# Design review: a three-helix minibinder against an HHE-domain protein

The target is a hemerythrin HHE cation-binding domain-containing protein from Propionibacteriales, and the sequence used may be only one domain of it. HHE domains are typically helical bundles that bind metal ions.

Target sequence: MCEYCGCRQVEPIAQLMDEHFALLDLGGAIRRALRDKGGGAATELLQEFRELLHRHVRLEERGVFAAMKAEGEFVDQVLELEQEHDDLEQALAELDLTDGNVVEVVDRLLAELSEHIDRENLGIFPVAVVSLGATGWEIVTRAHEEQQAAAS

The site combines a greasy patch, built from F74, L81, L122, I124, P126, V127 and V130, with a charged rim that includes E73, E80, E115, D118 and R119. A binder therefore has to cover hydrophobic surface while coping with many acids.

The binder is a 67-residue minibinder with three helices, the second and third of which face the target.

Starting design: MIIKFFLRILLRLRRSKNYPEIEWALDVHLELLEKYEKKDDDDGDDAKRVRIFVLIQFKKIIKKFFN

A model of the two together, with the target as the first chain:
């Protein structure tokens, strides 16, 4: 087990990365449903996407992002990512499946989501794994435990 | 020196403007590396771990960009 090599060896970070994959997978399914003229199928998938995205970004903000801010590490970068969360959620809330350009809007939103995920998976998550101390990991663990308890 | 190599790759990415998210990630790792290079005498074991970690992440990032 190599702590220097693997963000995925840290269980809270692995959970967040798995959620990224699920979000991208749902995004692809939404795109396919829109192109197949399945408005009802796209509606249900979009609701699933909105719920997962909201739960996911809340977990990041209460957990690893709060921990990094508390330790004073990479705070400007964390604030940028939090702004991207707000922008993504707002764009998703404004999405209108009856709009004539909905496929183009979804394509742009998913591209921005993919870029956001890259900044986290390749940038901020690796440095969190190296930088956070015991107090920071306590913040992360608490956030993940509280979310899990709330989901029951 | 790994910082000099990072700066060369970063400059190429900035000129291309094709992968701003990869540039962002490399900037974060460069910041981390520079912080621990300053602490090398005081935090020798930590600095070594950070350098190894950054090298591994750098390879992953470059593979994604230069496939």
């Amino acid at each position: 087990m190599c702590e220097y090599c693997g963000c995925r060896q840290v269980e809270p970070i692995a959970q967040l990365m798995d959620e990224h994959f699920a979000l991208l997978d749902l995004g692809g399914a939404i795109r396919r449903a829109l192109r197949d003229k399945g408005g009802g199928a796209a509606t249900e998938l979009l609701q699933e996407f909105r719920e997962l995205l909201h739960r996911h970004v809340r977990l990041e903000e209460r957990g690893v992002f709060a921990a990094m801010k508390a330790e004073g590490e990479f705070v400007d970068q964390v604030l940028e990512l939090e702004q991207e969360h707000d922008d993504l959620e707002q764009a998703l809330a404004e999405l209108d499946l009856t709009d004539g350009n909905v496929v183009e809007v979804v394509d742009r939103l998913l591209a921005e989501l993919s870029e956001h995920i890259d900044r986290e998976n390749l940038g901020i998550f690796p440095v969190a794994v190296v930088s956070l101390g015991a107090t920071g990991w306590e913040i992360v663990t608490r956030a993940h435990e509280e979310q899990q308890a709330a989901a029951s | 020196m790994i910082i000099k190599f990072f700066l060369r790759i970063l400059l190429r990415l900035r000129r291309s403007k094709n992968y701003p998210e990869i540039e962002w990630a490399l900037d974060v790792h460069l910041e981390l590396l520079e912080k621990y290079e300053k602490k090398d005498d005081d935090d020798g074991d930590d600095a070594k771990r950070v350098r190894i970690f950054v090298l591994i992440q750098f390879k992953k990032i470059i593979k994604k960009f230069f496939n």

In the starting model, binder W24, V28 and L32 covered hydrophobic surface from helix 2, while F53 did so from helix 3. Binder K35 and K64 formed salt bridges with target E73 and D118. Structures and outcomes alike are computed, not measured, so any predicted effect on binding may prove mistaken.

Each trial below is compared with the current lead, which at first is the starting design.

## Trial 1: I22R/F53W

This trial made two replacements, I22R on helix 2 and F53W on helix 3. The pair scored far below the current lead and was not kept. I22 had only grazed target L122, whereas F53 had lain against Y4, P126 and V130. The variant's placement on the target was not predicted reliably, so its new contacts are unknown. One possible reason is that arginine put a charge beside a greasy residue and tryptophan was too large for the space phenylalanine had filled. The two effects cannot be separated.

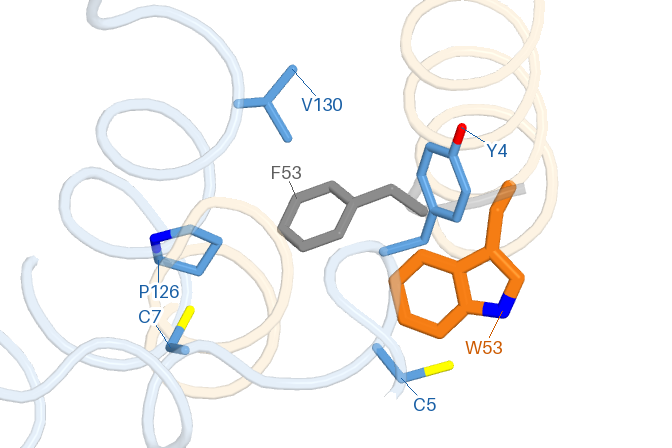
Binder F53W laid onto the earlier design's pose, with the old side chain in gray, the new one in orange and target residues Y4, C5, C7, P126 and V130 in blue. The close-ups each come from a single predicted structure, whose polar contacts are dashed; the discussion ignores those that don't recur across predictions.

## Trial 2: E21D/I61R

The replacements were E21D on helix 2 and I61R on helix 3. Together they were inferior by the score, and the lead stayed as it was. E21 had sat against target E115, D118 and R119, close to two acids of its own charge. I61 had covered L122. No dependable pose came out for the variant. Aspartate kept the negative charge near those acids, and arginine gave up a hydrophobic side chain at L122, so neither change offered an obvious gain. How much each contributed is unknown.

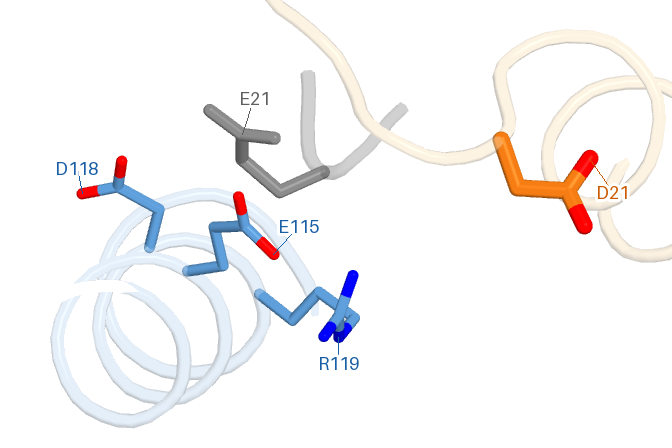
Binder E21D laid onto the earlier design's pose, near target residues E115, D118 and R119.

## Trial 3: W24K/H29S

Here W24K and H29S were both made on helix 2. The predicted effect was strongly negative, and neither replacement was carried forward. W24 had spread over target Q77, L81, R119 and I124 and hydrogen-bonded to E80. H29 had rested on P126 and hydrogen-bonded to the backbone of L122. The model gave no trustworthy position for the variant. Lysine could still have met E80's charge, but it lacks tryptophan's broad aromatic surface, which may be why the score fell. The share due to H29S remains open.

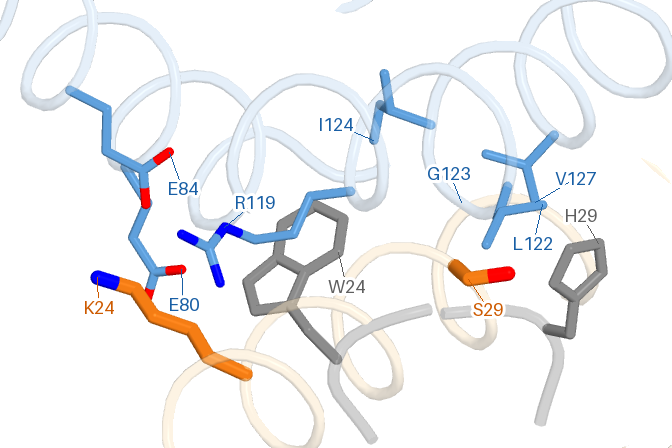
Binder W24K and H29S laid onto the earlier design's pose, with target residues E80, E84, R119, L122, G123, I124 and V127.

## Trial 4: W24D

A single replacement, W24D, was tested on helix 2. It was computed to be highly unfavorable, so tryptophan was retained. With nothing else altered, the drop can be assigned to this position. The original side chain had covered Q77, L81, R119 and I124 on the target and bonded to E80. Aspartate is small and negatively charged, so it probably lost most of that coverage and added an acid near E80. The predicted complex was too uncertain to show what replaced the old contacts.

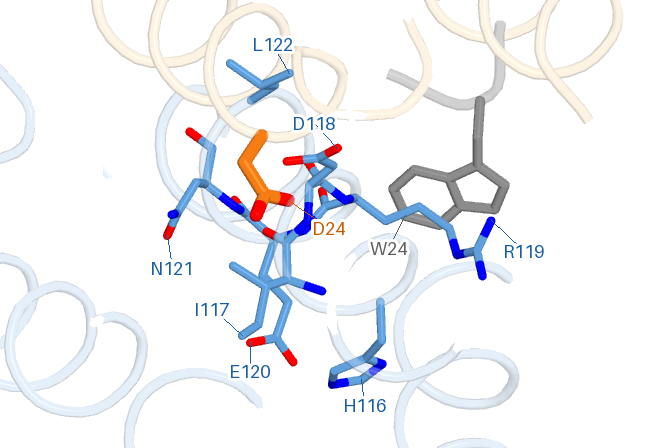
Binder W24D laid onto the earlier design's pose, with target residues H116, I117, D118, R119, E120, N121 and L122.

## Trial 5: W24F/Y36N

This trial combined W24F with Y36N, both on helix 2. The variant was predicted to bind far more weakly than the current lead, which was left unchanged. Phenylalanine is aromatic like tryptophan, but it is smaller and cannot make the hydrogen bond to target E80. That may have mattered, since position 24 had supplied both surface and polarity. Y36 had only skimmed V130, and its replacement by asparagine also removed an aromatic ring. The binding pose was not resolved with confidence, and the two replacements were not tested apart.

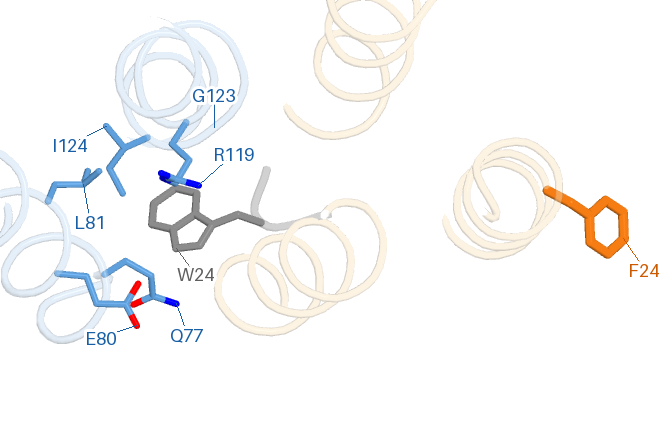
Binder W24F laid onto the earlier design's pose, with target residues Q77, E80, L81, R119, G123 and I124.

## Trial 6: L32R

L32R was made alone, on helix 2. It scored far below the lead and was dropped. L32 had nestled against target F74, V127 and V130, a wholly hydrophobic group. Arginine is long and charged, and the likely cost was placing that charge where the target offered only greasy side chains. The variant had no well-defined placement, so this remains an inference. Because only one residue changed, the predicted loss belongs to this position.

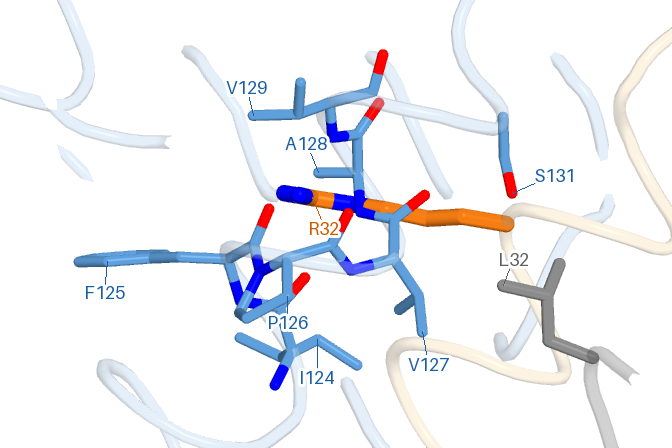
Binder L32R laid onto the earlier design's pose, with target residues I124, F125, P126, V127, A128, V129 and S131.

## Trial 7: A25L

The single replacement was A25L, on helix 2. It was predicted to bind much more tightly, and L25 became part of the new lead. A25 had touched only target L122, while L25 covered both L122 and R119. The larger hydrophobic side chain probably filled space that alanine had left open. Nearby, E21 gained a salt bridge with R119 but lost its contact with D118, and K64 now reached L122. H29 gave up P126 and I61 gave up L122, so the gain came despite some losses.

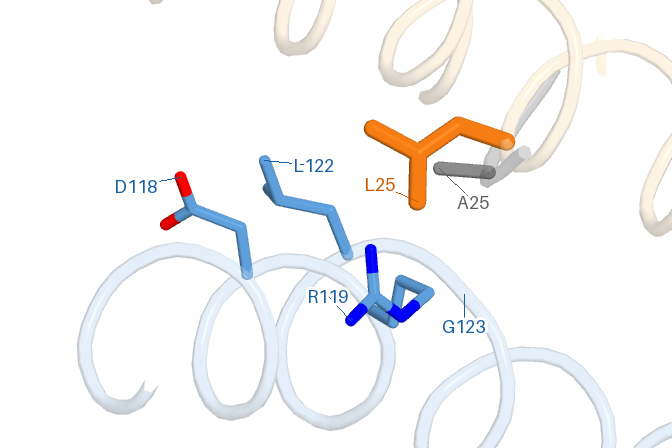
Binder A25L with target residues D118, R119, L122 and G123.

## Trial 8: E21D/L32A

E21D returned, this time with L32A, and both replacements were on helix 2. The pair was far inferior by the score, so E21 and L32 stayed. D21 kept the salt bridge with target R119 and remained near E115, an acid like itself. A32 merely brushed F74 and V127, where leucine had pressed against both as well as V130. Y36 also lost its contact with V130. The reduced hydrophobic coverage at position 32 is a plausible cause, though the pairing prevents a firm assignment.

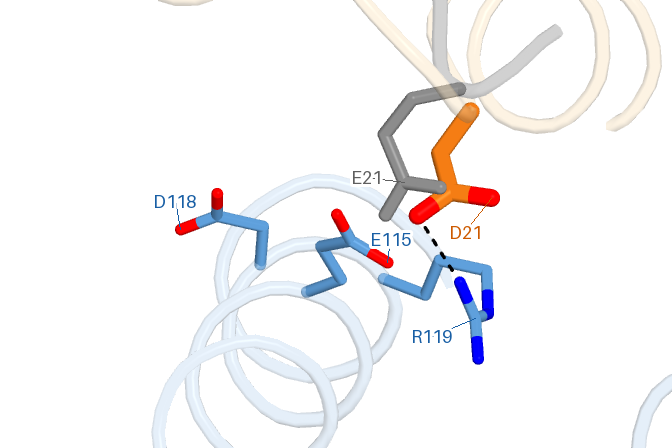
Binder E21D with target residues E115, D118 and R119.

## Trial 9: E21V/V28L

The replacements E21V and V28L were made together on helix 2. The result scored above the current lead, and both were carried forward. V21 still lay against target E115 and R119, but without a negative charge near the acids. It also gave up the salt bridge with R119. L28 kept F74, G123 and V127 and added Q77 and I124, as might be expected of a larger hydrophobic side chain. W24 lost I124, L32 lost V130, and H29 lost its hydrogen bond to the L122 backbone. Which replacement helped more is unresolved.

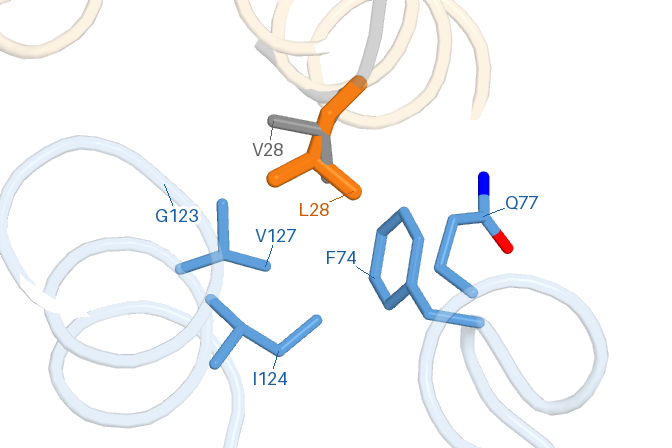
Binder V28L with target residues F74, Q77, G123, I124 and V127.

## Trial 10: F53Y/F65M

This trial paired F53Y with F65M, both on helix 3. It was predicted to bind more weakly, and both phenylalanines remained. Y53 held on to target P126 and V130 and even gained a hydrogen bond to the backbone of P126. M65, by contrast, had no lasting contact, whereas F65 had covered D118 and L122. Y36 picked up a hydrogen bond to the V130 backbone and a contact with S131. The lost aromatic coverage at position 65 may have outweighed these gains, but the trial did not isolate it.

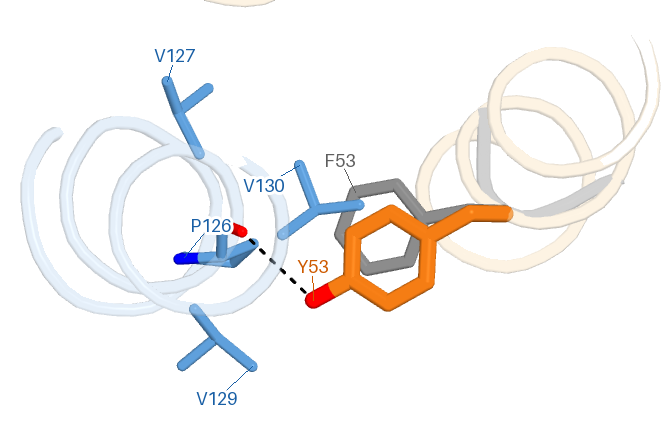
Binder F53Y with target residues P126, V127, V129 and V130.

## Trial 11: L28E/Y36F

L28E and Y36F were introduced together on helix 2. The predicted effect was strongly negative, and the lead did not change. The binder also settled in a different pose. L28 had been buried against target F74, Q77, G123, I124 and V127, whereas E28 only just met M17. F36 now leaned on target L24 instead of skimming V130 and S131. An acid is poorly suited to a greasy patch, which could explain the shift, although Y36F was changed at the same time.

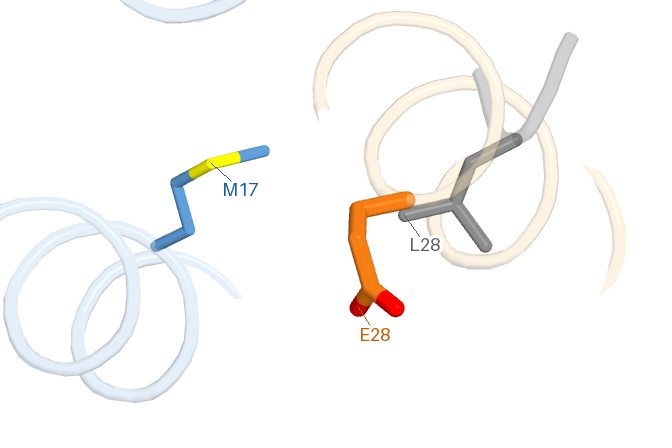
Binder L28E near target residue M17, with the old binder laid onto the new pose.

## Trial 12: L32F/K64E

The replacements were L32F on helix 2 and K64E on helix 3. Together they were computed to be very unfavorable and were not kept. L32 had covered target F74 and V127, while K64 had formed a salt bridge with D118 and rested on L122. Glutamate would have set a negative charge near D118 instead of a positive one, a likely penalty. Phenylalanine stayed hydrophobic but was bulkier than leucine. With no reliable pose, the damage cannot be divided between them.

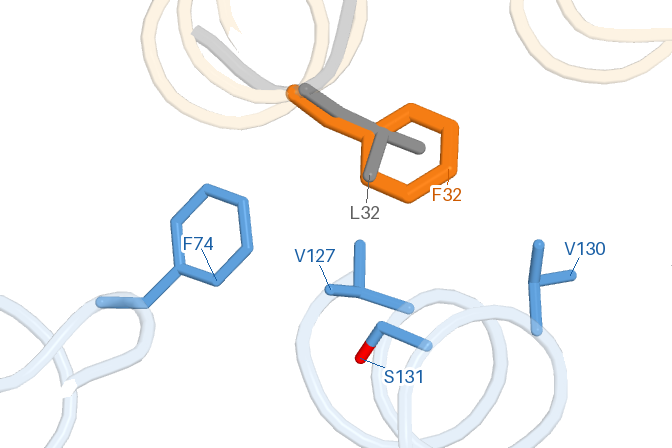
Binder L32F with target residues F74, V127, V130 and S131.

## Trial 13: V50T

V50T was tested alone, on helix 3. It scored below the current lead, so valine stayed. V50 had made only marginal contact with target V130, and T50 made no consistent contact at all. Threonine is similar in size but more polar, which may suit a hydrophobic neighbor less well. The contact lost was so small that it explains the result only in part.

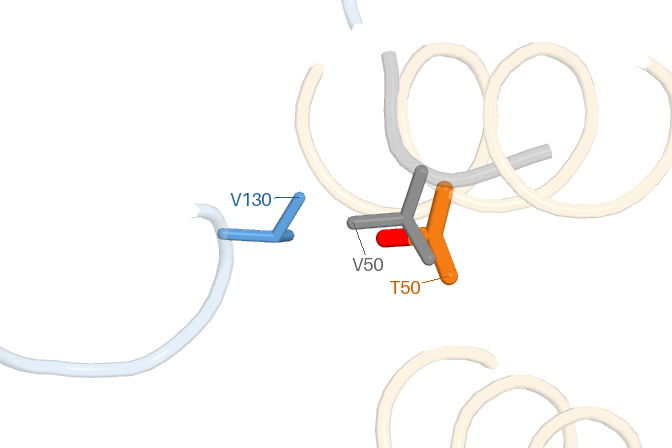
Binder V50T near target residue V130.

## Trial 14: I56H/K64H

Two histidines were placed on helix 3, as I56H and K64H. The variant was superior by the score, and both replacements entered the lead. Position 56 had no steady contact with the target before or after, so the interface does not show what I56H did. At position 64, lysine's salt bridge with target D118 gave way to a hydrogen bond. H64 also lay against D118 and still covered L122. Histidine's ring may have suited this mix of polar and greasy surface, but the benefit cannot be credited to K64H alone.

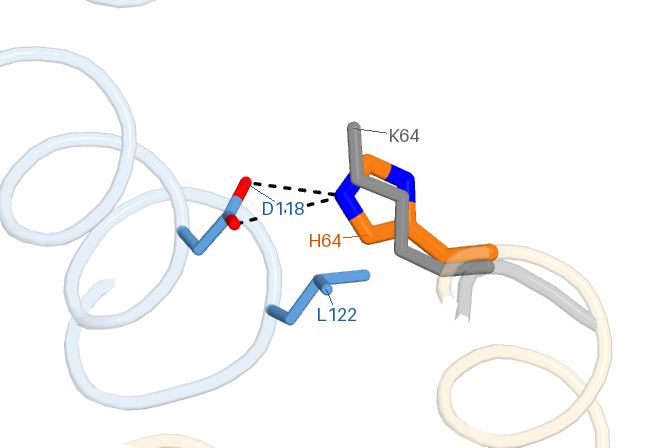
Binder K64H with target residues D118 and L122.

## Trial 15: L7R/K60I

L7R on helix 1 was combined with K60I on helix 3. The score was essentially unchanged, and the lead was kept. Position 7 made no steady contact with the target as either leucine or arginine. K60 had made none either, while I60 came to rest on target Y4. That added hydrophobic contact brought no clear predicted advantage, and the contacts do not say why.

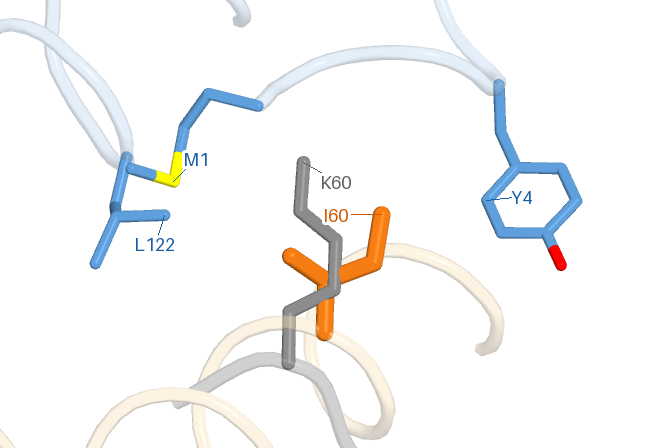
Binder K60I with target residues M1, Y4 and L122.

## Trial 16: L28H/F53W

The replacements L28H on helix 2 and F53W on helix 3 were made together. The variant was predicted to bind far more weakly, and neither was adopted. L28 had covered target F74, Q77, G123, I124 and V127, and F53 had covered P126 and V130. Histidine is more polar than leucine, so it probably suited the hydrophobic patch less well. Tryptophan may again have been too bulky at position 53. The complex was not predicted with confidence, and the effects remain entangled.

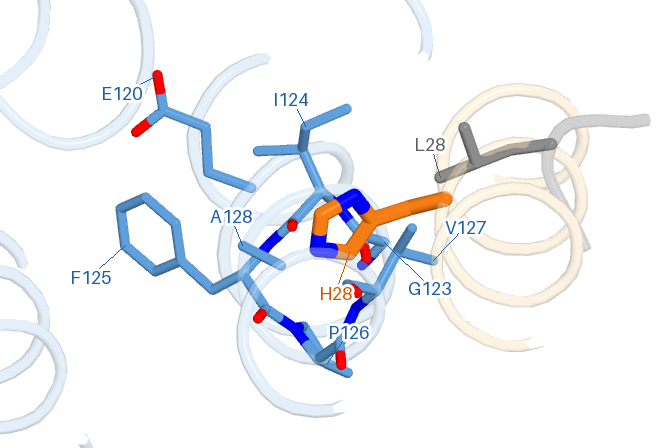
Binder L28H laid onto the earlier design's pose, with target residues E120, G123, I124, F125, P126, V127 and A128.

## The final design

The overall best was the design from trial 14. It differs from the start by E21V/A25L/V28L/I56H/K64H and scored far above it, with a confidently predicted interface.

Final design: MIIKFFLRILLRLRRSKNYPVIEWLLDLHLELLEKYEKKDDDDGDDAKRVRIFVLHQFKKIIKHFFN

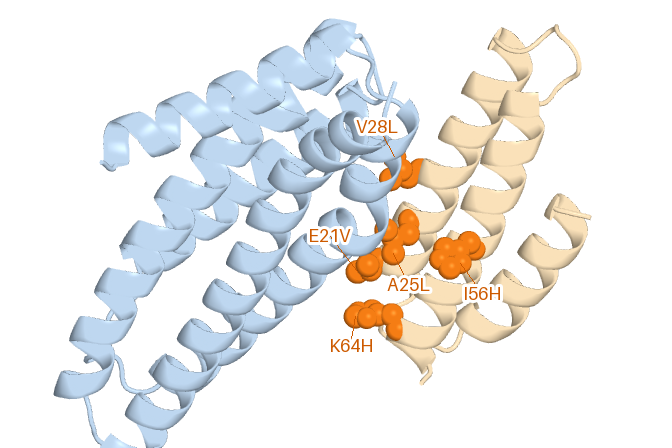
The whole final complex, with the target in pale blue, the binder in pale orange and the side chains that differ from the start as orange spheres.

## What this target wants from a binder

The predictions favor a hydrophobic stripe along helix 2. Position 24 wants tryptophan, which covers Q77, L81 and R119 and hydrogen-bonds to E80. Aspartate alone was far worse there, and lysine and phenylalanine also fell far short, though each had a partner. Position 25 gives the clearest gain: leucine far outscored alanine when changed alone, covering R119 and L122.

Leucine also looks best at positions 28 and 32, against F74 and V127. Arginine at 32 was heavily penalized by itself. Alanine and phenylalanine at 32, and glutamate and histidine at 28, appeared only in losing pairs. The gain from V28L likewise came with a partner, E21V. That pair hints that an uncharged side chain suits position 21, close to E115.

On helix 3, phenylalanine at 53 and 65 remains the safer choice, since the alternatives failed only in combination. Valine at 50 was preferred to threonine. Position 64 faces D118 and L122, where histidine or lysine fits the contacts better than glutamate, though neither histidine nor glutamate was tested alone. K35, paired with E73, was never varied and is reasonable to keep.

Above all, the predictions advise against placing charge on the greasy patch or adding acids beside the target's own. Bulk also needs care, as it helped at position 25 but came with losses at 53. The most useful next tests would separate the paired replacements, especially E21V from V28L and I56H from K64H.